# Side-chain substitutions in a minibinder against a DUF3558 protein

The target is a DUF3558 domain-containing protein from Actinomycetes, possibly a single domain of it. The site spans several strands and their neighboring loops, with a few helical residues.

Target sequence: MRGLLIISTALIAQGVVGCTSTTSGQAPTSSPPQSSVAASTTAAVDVVPKVTKPKNLKAIADACQLLSPQQLQELGASQPRPDKSPWGEGTCTWRNDNLNVHLAPDTTQGKGLAIAYANRRNNSEATTVNGHPGLRSGKESMSCGLWIGASDTQALSISLTVLRDVKPEYKDRCAFAEKVAGMVLSNLPAAS

Starting 64-residue binder: MYIRLRLNADQILDLIDRHDVDAVDYYEDGGFWRPVFYLDDDGTPVIIYENDDDDDEYEMEVER

A model of the two together, with the target as the first chain:
């Protein structure tokens, strides 16, 4: 159980409720950007890859149907929880006690992988799943985030989070996220 | 009001184990989806984020 959001009490108003600036000392004056190390070897940053064998991600409008029951059984995941992305498209999360899998399609912004490439970070890596280009990050994290281009205008985000590292497959979160991406791609029809 | 903690992966995994967490939410941030955890610490909600940019520093945030 439990990741529980609770709206806390308002600040104690003993007579005067002055929001003191010190009360939110974590509103960081943006840490000075440690302008980072530029030593990026990410040549992929310059050009968003084209998808040469496009799939129609929009053909499955319900994100909770992007993985089949058999695929979910293989992952050991269940309990679909639908939600919404900021661009208004449905998302879905499945889980077991040790793993959470989140899928967020983007078929409405029309940009495919371009947004992920524009916002990629220094630790992002280009990848390919079943011939589809992608961008992943979080290799040293409990979670791997992966964007896969289904077509030049449609992309899918996979976020795979390991809460308890109880199986060998859980150790390489990004390889596991790519396996999930391959499952979704196998369910999609070719785009005309 | 809630407290926000920004932790490294090992610290988050320890909290997950101690609080028996088995589900997370996901927030989109700049084109990337990140997991977030919510705990209830004796009436004070705690939001947990993995820190993928900074080292081992903790960050506490109290939201009205």
């Amino acid at each position: 159980m439990r990741g529980l959001l609770i709206i806390s009490t308002a600040l104690i108003a003993q007579g005067v409720v002055g929001c003191t600036s010190t009360t939110s000392g974590q509103a960081p004056t943006s840490s000075p950007p440690q302008s980072s190390v530029a030593a990026s070897t990410t040549a992929a940053v310059d050009v968003v890859p084209k998808v040469t064998k496009p799939k129609n991600l929009k053909a499955i409008a319900d994100a909770c149907q992007l993985l089949s029951p058999q695929q979910l059984q293989e992952l050991g995941a269940s309990q679909p929880r639908p939600d919404k992305s900021p661009w208004g498209e449905g998302t879905c999360t499945w889980r077991n006690d040790n793993l959470n899998v989140h899928l967020a399609p983007d078929t409405t912004q029309g940009k495919g992988l371009a947004i992920a490439y524009a916002n990629r970070r220094n630790n992002s890596e280009a990848t390919t799943v079943n011939g589809h280009p992608g961008l992943r990050s979080g290799k040293e994290s409990m979670s791997c985030g992966l964007w896969i281009g289904a077509s030049d205008t449609q992309a899918l985000s996979i976020s795979l989070t390991v809460l308890r590292d109880v199986k060998p497959e859980y150790k390489d979160r990004c390889a596991f996220a790519e396996k999930v991406a391959g499952m979704v791609l196998s369910n999609l029809p070719a785009a005309s | 009001m809630y407290i926000r903690l920004r932790l490294n992966a090992d610290q988050i995994l320890d909290l997950i184990d101690r609080h028996d967490v088995d589900a997370v939410d996901y927030y989109e941030d700049g084109g990337f989806w990140r997991p977030v955890f919510y705990l209830d610490d004796d009436g004070t909600p705690v939001i947990i984020y993995e820190n993928d940019d900074d080292d081992d520093e903790y960050e506490m945030e109290v939201e009205r």

All structures and changes in binding here come from calculation, not experiment. Each mutant is compared with the reference, the best design so far. Substitutions are always in the binder.

## I16V + F32L

I16V + F32L is predicted to bind far worse, with no reliable placement on the target. Helix residue I16 rests against the target's M142 and L163, while loop residue F32 only grazes the area around target W147. Both replacements are smaller, so lost hydrophobic coverage is a possible cause.

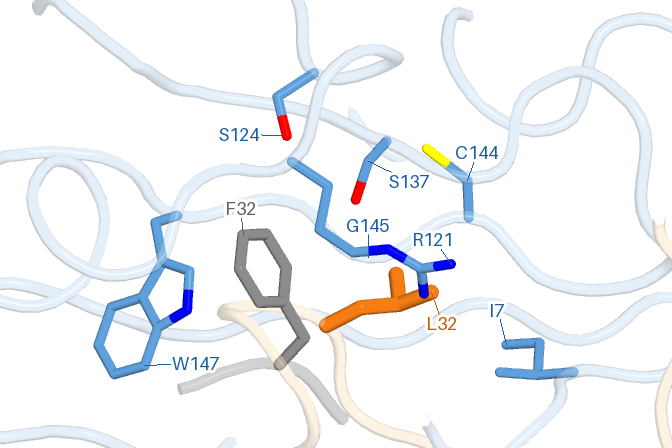
F32L near target S137 and W147, with the old side chain gray, the new one orange and target residues blue. Each close-up shows one of several predicted models, with close polar atoms joined by dashes; the description keeps to bonds found in a majority of the models.

## E28R + F32I

The calculation strongly disfavors E28R + F32I and finds no convincing complex. E28, on the second strand, lies against target P86, and arginine reverses its charge. F32 again loses its ring, but neither mutant isolates that change.

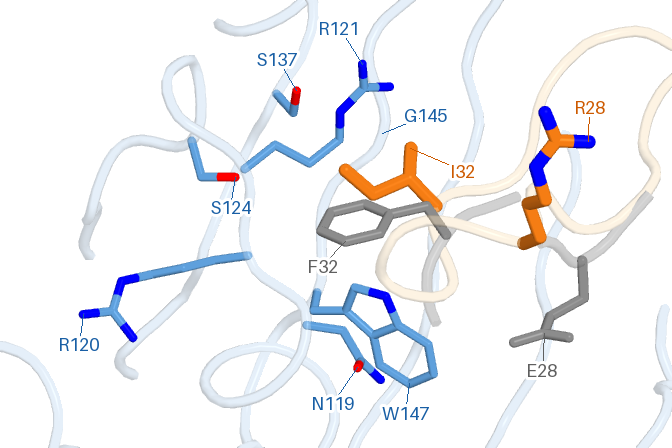
E28R and F32I with target R121, S137 and W147.

## R34L + R64E

R34L + R64E is expected to reduce affinity sharply. R34, on the third strand, sits near the like-charged target R121, and terminal R64 has no lasting contact. Removing a repulsion might seem useful, yet the binding mode becomes uncertain, which the contacts do not explain.

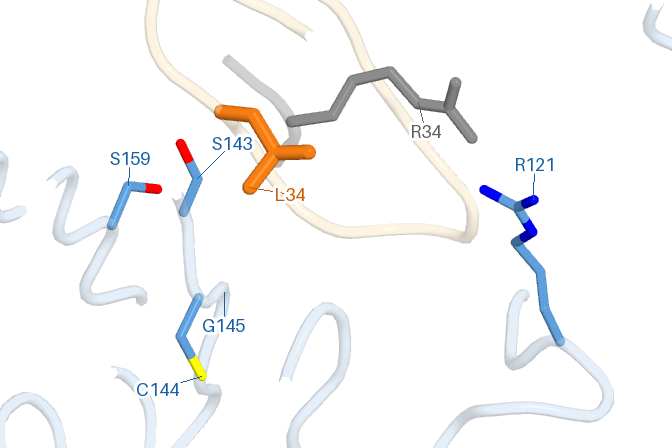
R34L beside target R121 and S143.

## D22E + V24D + P35G

D22E + V24D + P35G is predicted to be very harmful, leaving no dependable pose. On the second strand, D22 and V24 make backbone hydrogen bonds to target R95 and R81. V24 also touches target N100, and third-strand P35 meets target S143. A charge replacing valine, or flexible glycine replacing proline, could unsettle these strands.

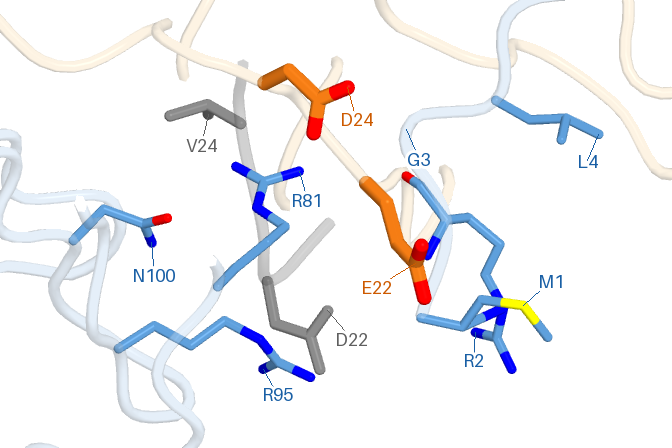
D22E and V24D, overlaid on the earlier pose, with target R81, R95 and N100.

## D22N + A23Y + D52Y

Predicted binding is much worse for D22N + A23Y + D52Y, which cannot be placed with confidence. Loop residue D52 loses the charge behind its salt bridge to target R121. Near target R95, D22 is neutralized and the lightly touching A23 becomes bulky. Any of these could be responsible.

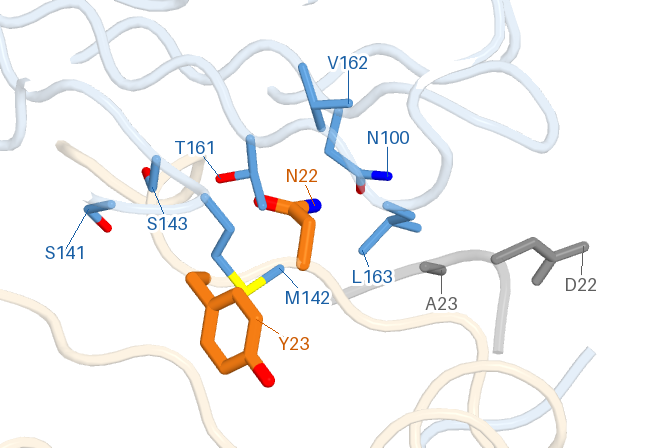
D22N and A23Y, overlaid on the earlier pose, with target N100, M142 and L163.

## D20F + D40N

D20F + D40N is heavily disfavored by the calculation, and its pose is unresolved. Phenylalanine cannot reproduce loop residue D20's salt bridge to target R164. That is the likelier cause, since third-strand D40 has no persistent target contact.

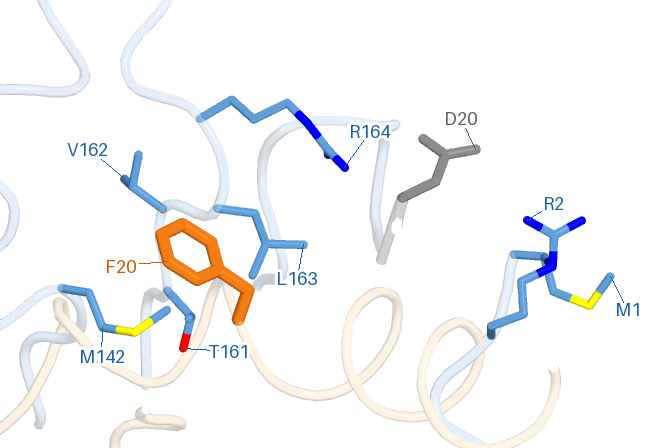
D20F, overlaid on the earlier pose, with target L163 and R164.

## D52W + V62W + E63S

A large drop in affinity is expected for D52W + V62W + E63S, again without a trustworthy complex. V62 and E63, on the last strand, do not steadily touch the target. Position 52 once more trades its bridge to target R121 for an aromatic ring, which may fit this loop poorly.

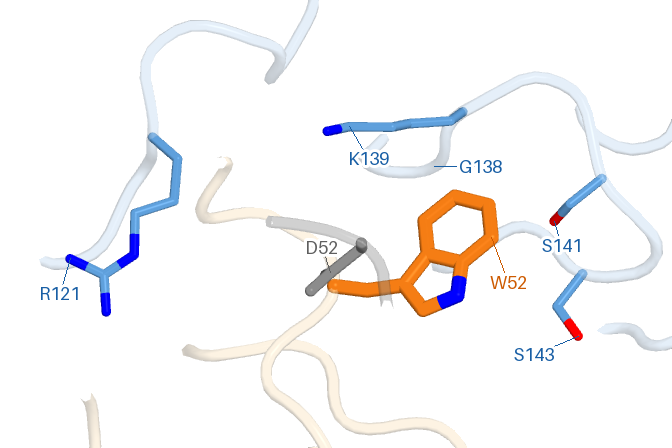
D52W near target R121, K139 and S141.

## D25E + D52P

D25E + D52P is predicted to bind better and becomes the reference. Both positions give up salt bridges, 25 to target R81 and 52 to target R121. E25 finds no steady partner, but P52 nestles against R121 and makes a backbone hydrogen bond to target N123.

The binder shifts, adding hydrogen bonds from its W33 backbone, E50 and D55 to target S159, S143 and N123, respectively. Proline may stiffen the loop in a useful shape, so a charge at 52 appears dispensable.

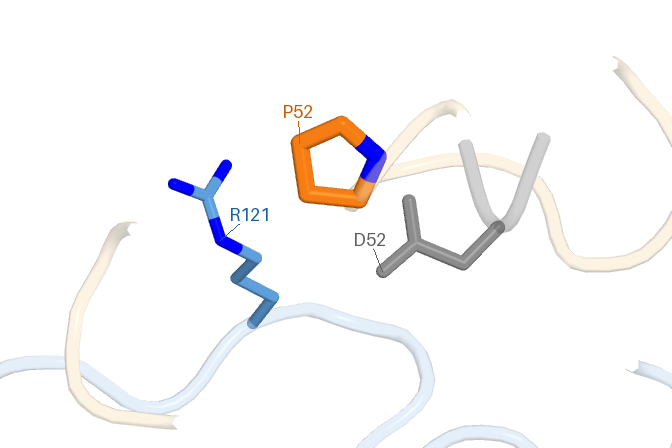
D52P beside target R121, with the old binder overlaid on the new pose.

## L13F + W33A

The calculation disfavors L13F + W33A. In the helix, F13 extends leucine's contact with target M142 to V162 and L163. On the third strand, however, W33 lies against target S85, P86, W87, T91, H102 and A104, and alanine keeps only the backbone bond to S159. The pose shifts, and binder Y26 stops leaning on target N100. Losing the broad indole ring probably outweighs any gain.

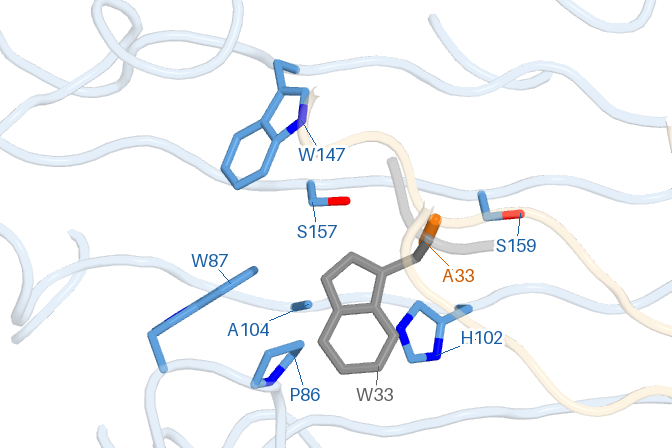
W33A with target P86, W87, H102 and A104.

## L13F + Y26N + E28Y

L13F + Y26N + E28Y is expected to enhance affinity and is carried forward. F13 again covers target M142, V162 and L163. On the second strand, N26 gives up tyrosine's hydrogen bond to target T161, but bonds to N100 and S159 while still touching H102. E28 has no steady contact in the reference, whereas Y28 settles against target P86 and W87, natural partners for an aromatic ring.

As the pose shifts, binder V24 reaches target L163, I16 leaves target M142, and R34 nears target R121. The gain cannot be assigned to one substitution.

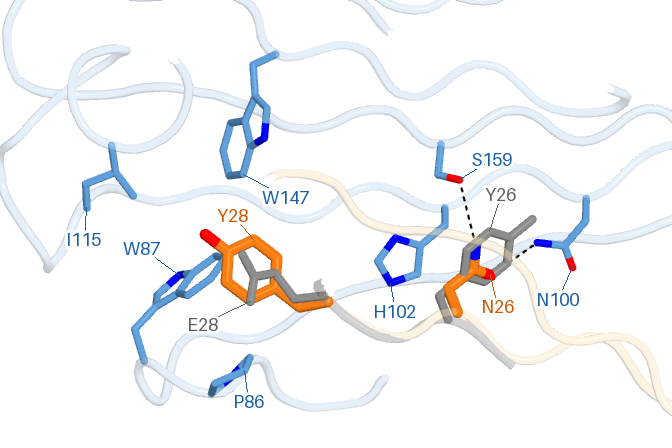
Y26N and E28Y with target P86, W87, N100 and S159.

## F13M + Y28F + Y58S

F13M + Y28F + Y58S is predicted to be severely harmful, and no clear pose emerges. Position 13 loses its ring and position 28 its hydroxyl. Y58, on the last strand, lies against target M142 and hydrogen-bonds to its backbone and to S141. Serine is probably too short for that job.

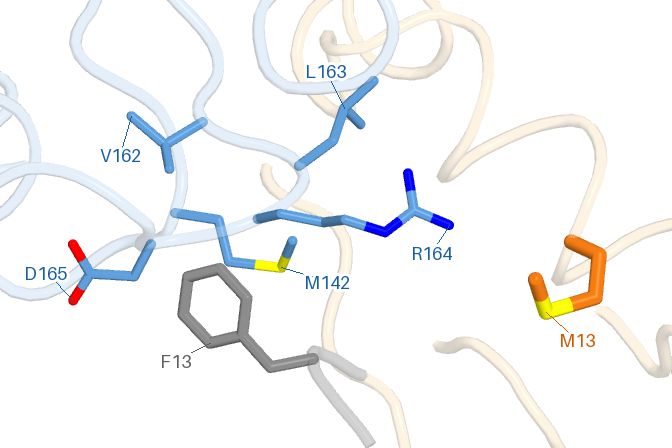
F13M, overlaid on the earlier pose, with target M142, V162 and L163.

## F32W + W33A + R34I

The calculation weighs heavily against F32W + W33A + R34I, giving no credible arrangement. By now F32 fits against target L135, R136, S137, G145 and W147, where tryptophan may be too large. W33A again removes the large ring, perhaps outweighing any relief from removing R34's charge near target R121.

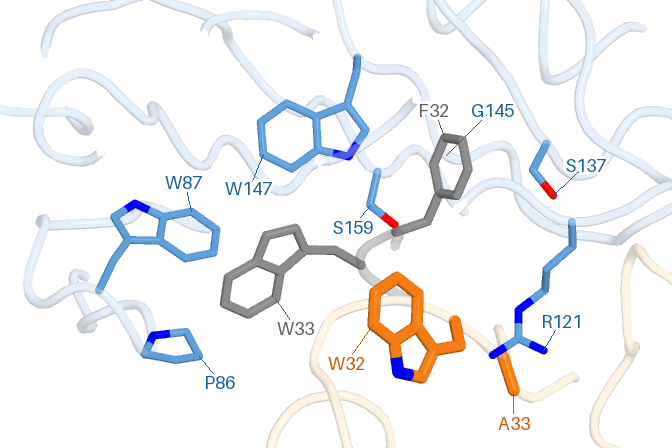
F32W and W33A, overlaid on the earlier pose, with target W87, S137 and W147.

## A9Q + D56N

A9Q + D56N is predicted to be helpful and becomes the reference. Helix residue A9 only brushes target M142. The longer glutamine lies along it, and hydrogen-bonds to target R173 and the backbone of E140. Loop position 56 goes from skimming E140 to having no stable contact. Q9 is the likelier contributor, though removing a negative charge near E140 could also help.

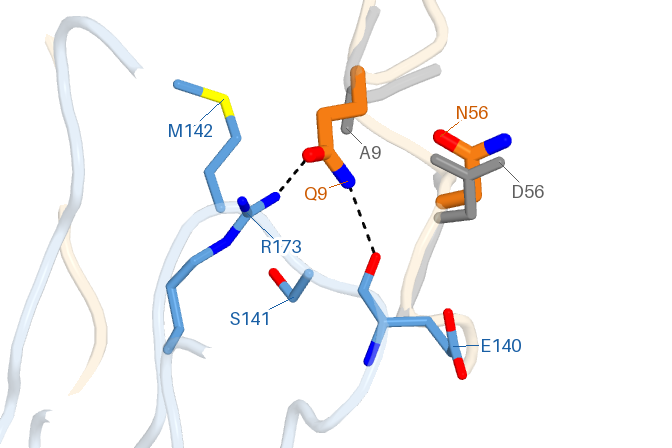
A9Q and D56N with target E140, M142 and R173.

## V24L + P52Q

V24L + P52Q is predicted to bind much worse, in a different pose. Position 24 loses its backbone bond to target R81 and its contact with N100 and L163, while position 52 loses target R121 and N123. Valine's strand preference and proline's rigidity may both help hold the binder in place.

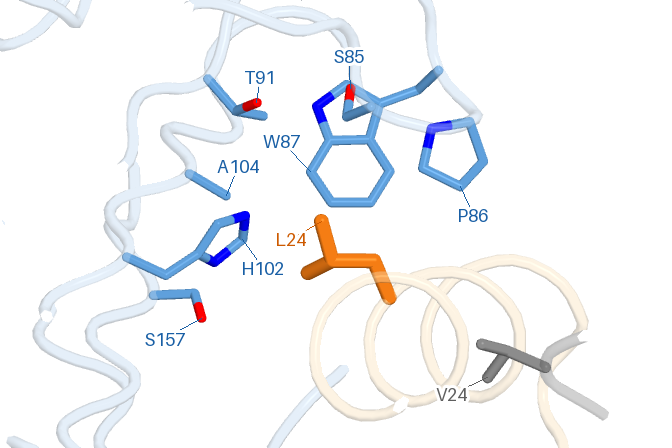
V24L with target P86, W87 and H102, the old binder overlaid on the new pose.

## N26H + Y28H + Y58A

N26H + Y28H + Y58A is expected to reduce affinity greatly. H26 still touches target H102 but lacks the hydrogen bonds to N100 and S159. H28 keeps target W87 but loses P86, and A58 abandons S141 and M142. The pose shifts and helix contacts rearrange, apparently without making up for these losses.

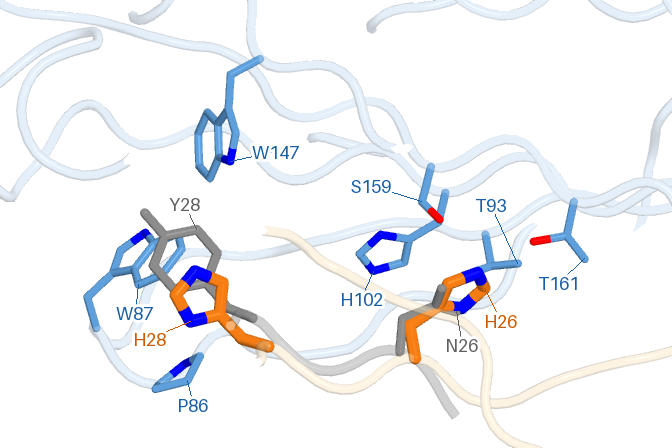
N26H and Y28H with target P86, W87 and H102, the old binder overlaid on the new pose.

## What the predictions favor

The best design carries A9Q + L13F + D25E + Y26N + E28Y + D52P + D56N. It is predicted to bind far better than the start, with a confidently modelled interface.

Final sequence: MYIRLRLNQDQIFDLIDRHDVDAVENYYDGGFWRPVFYLDDDGTPVIIYENPDDDNEYEMEVER

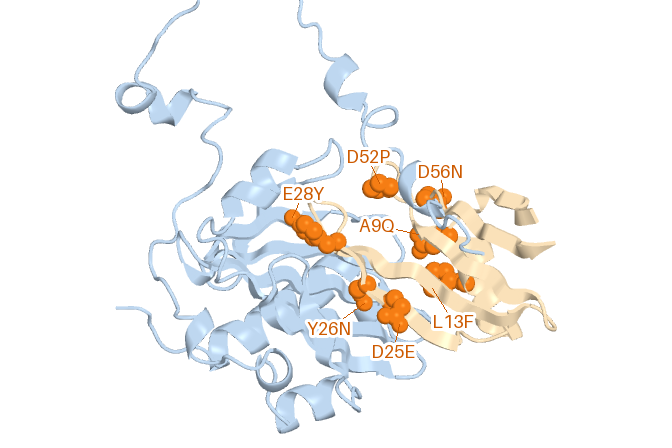
The final complex, with the target pale blue, the binder pale orange and changed side chains as orange spheres.

The predictions favor aromatic coverage of the target's hydrophobic patches. Binder W33 and Y28 meet the P86/W87 loop, and F32 lies by W147. Binder I12, F13, F37 and Y58 gather around M142, with F13 and F37 also reaching L163.

Polar positions appear to need the right reach: glutamine at 9 for target E140 and R173, and asparagine at 26 for target N100 and S159. Acids suit the target's arginines. Binder D17 and D20 pair with R164, D29 and D53 with R121, and E25 with R81, a bridge restored in the final model. Valine at 24 and proline at 52 supply close contact and backbone hydrogen bonds.

Since substitutions come in groups, the cautions are inferences. The calculations argue against shrinking W33 or Y58, replacing F32, neutralizing D20, exchanging V24 for aspartate or leucine, and putting an aromatic or glutamine at 52.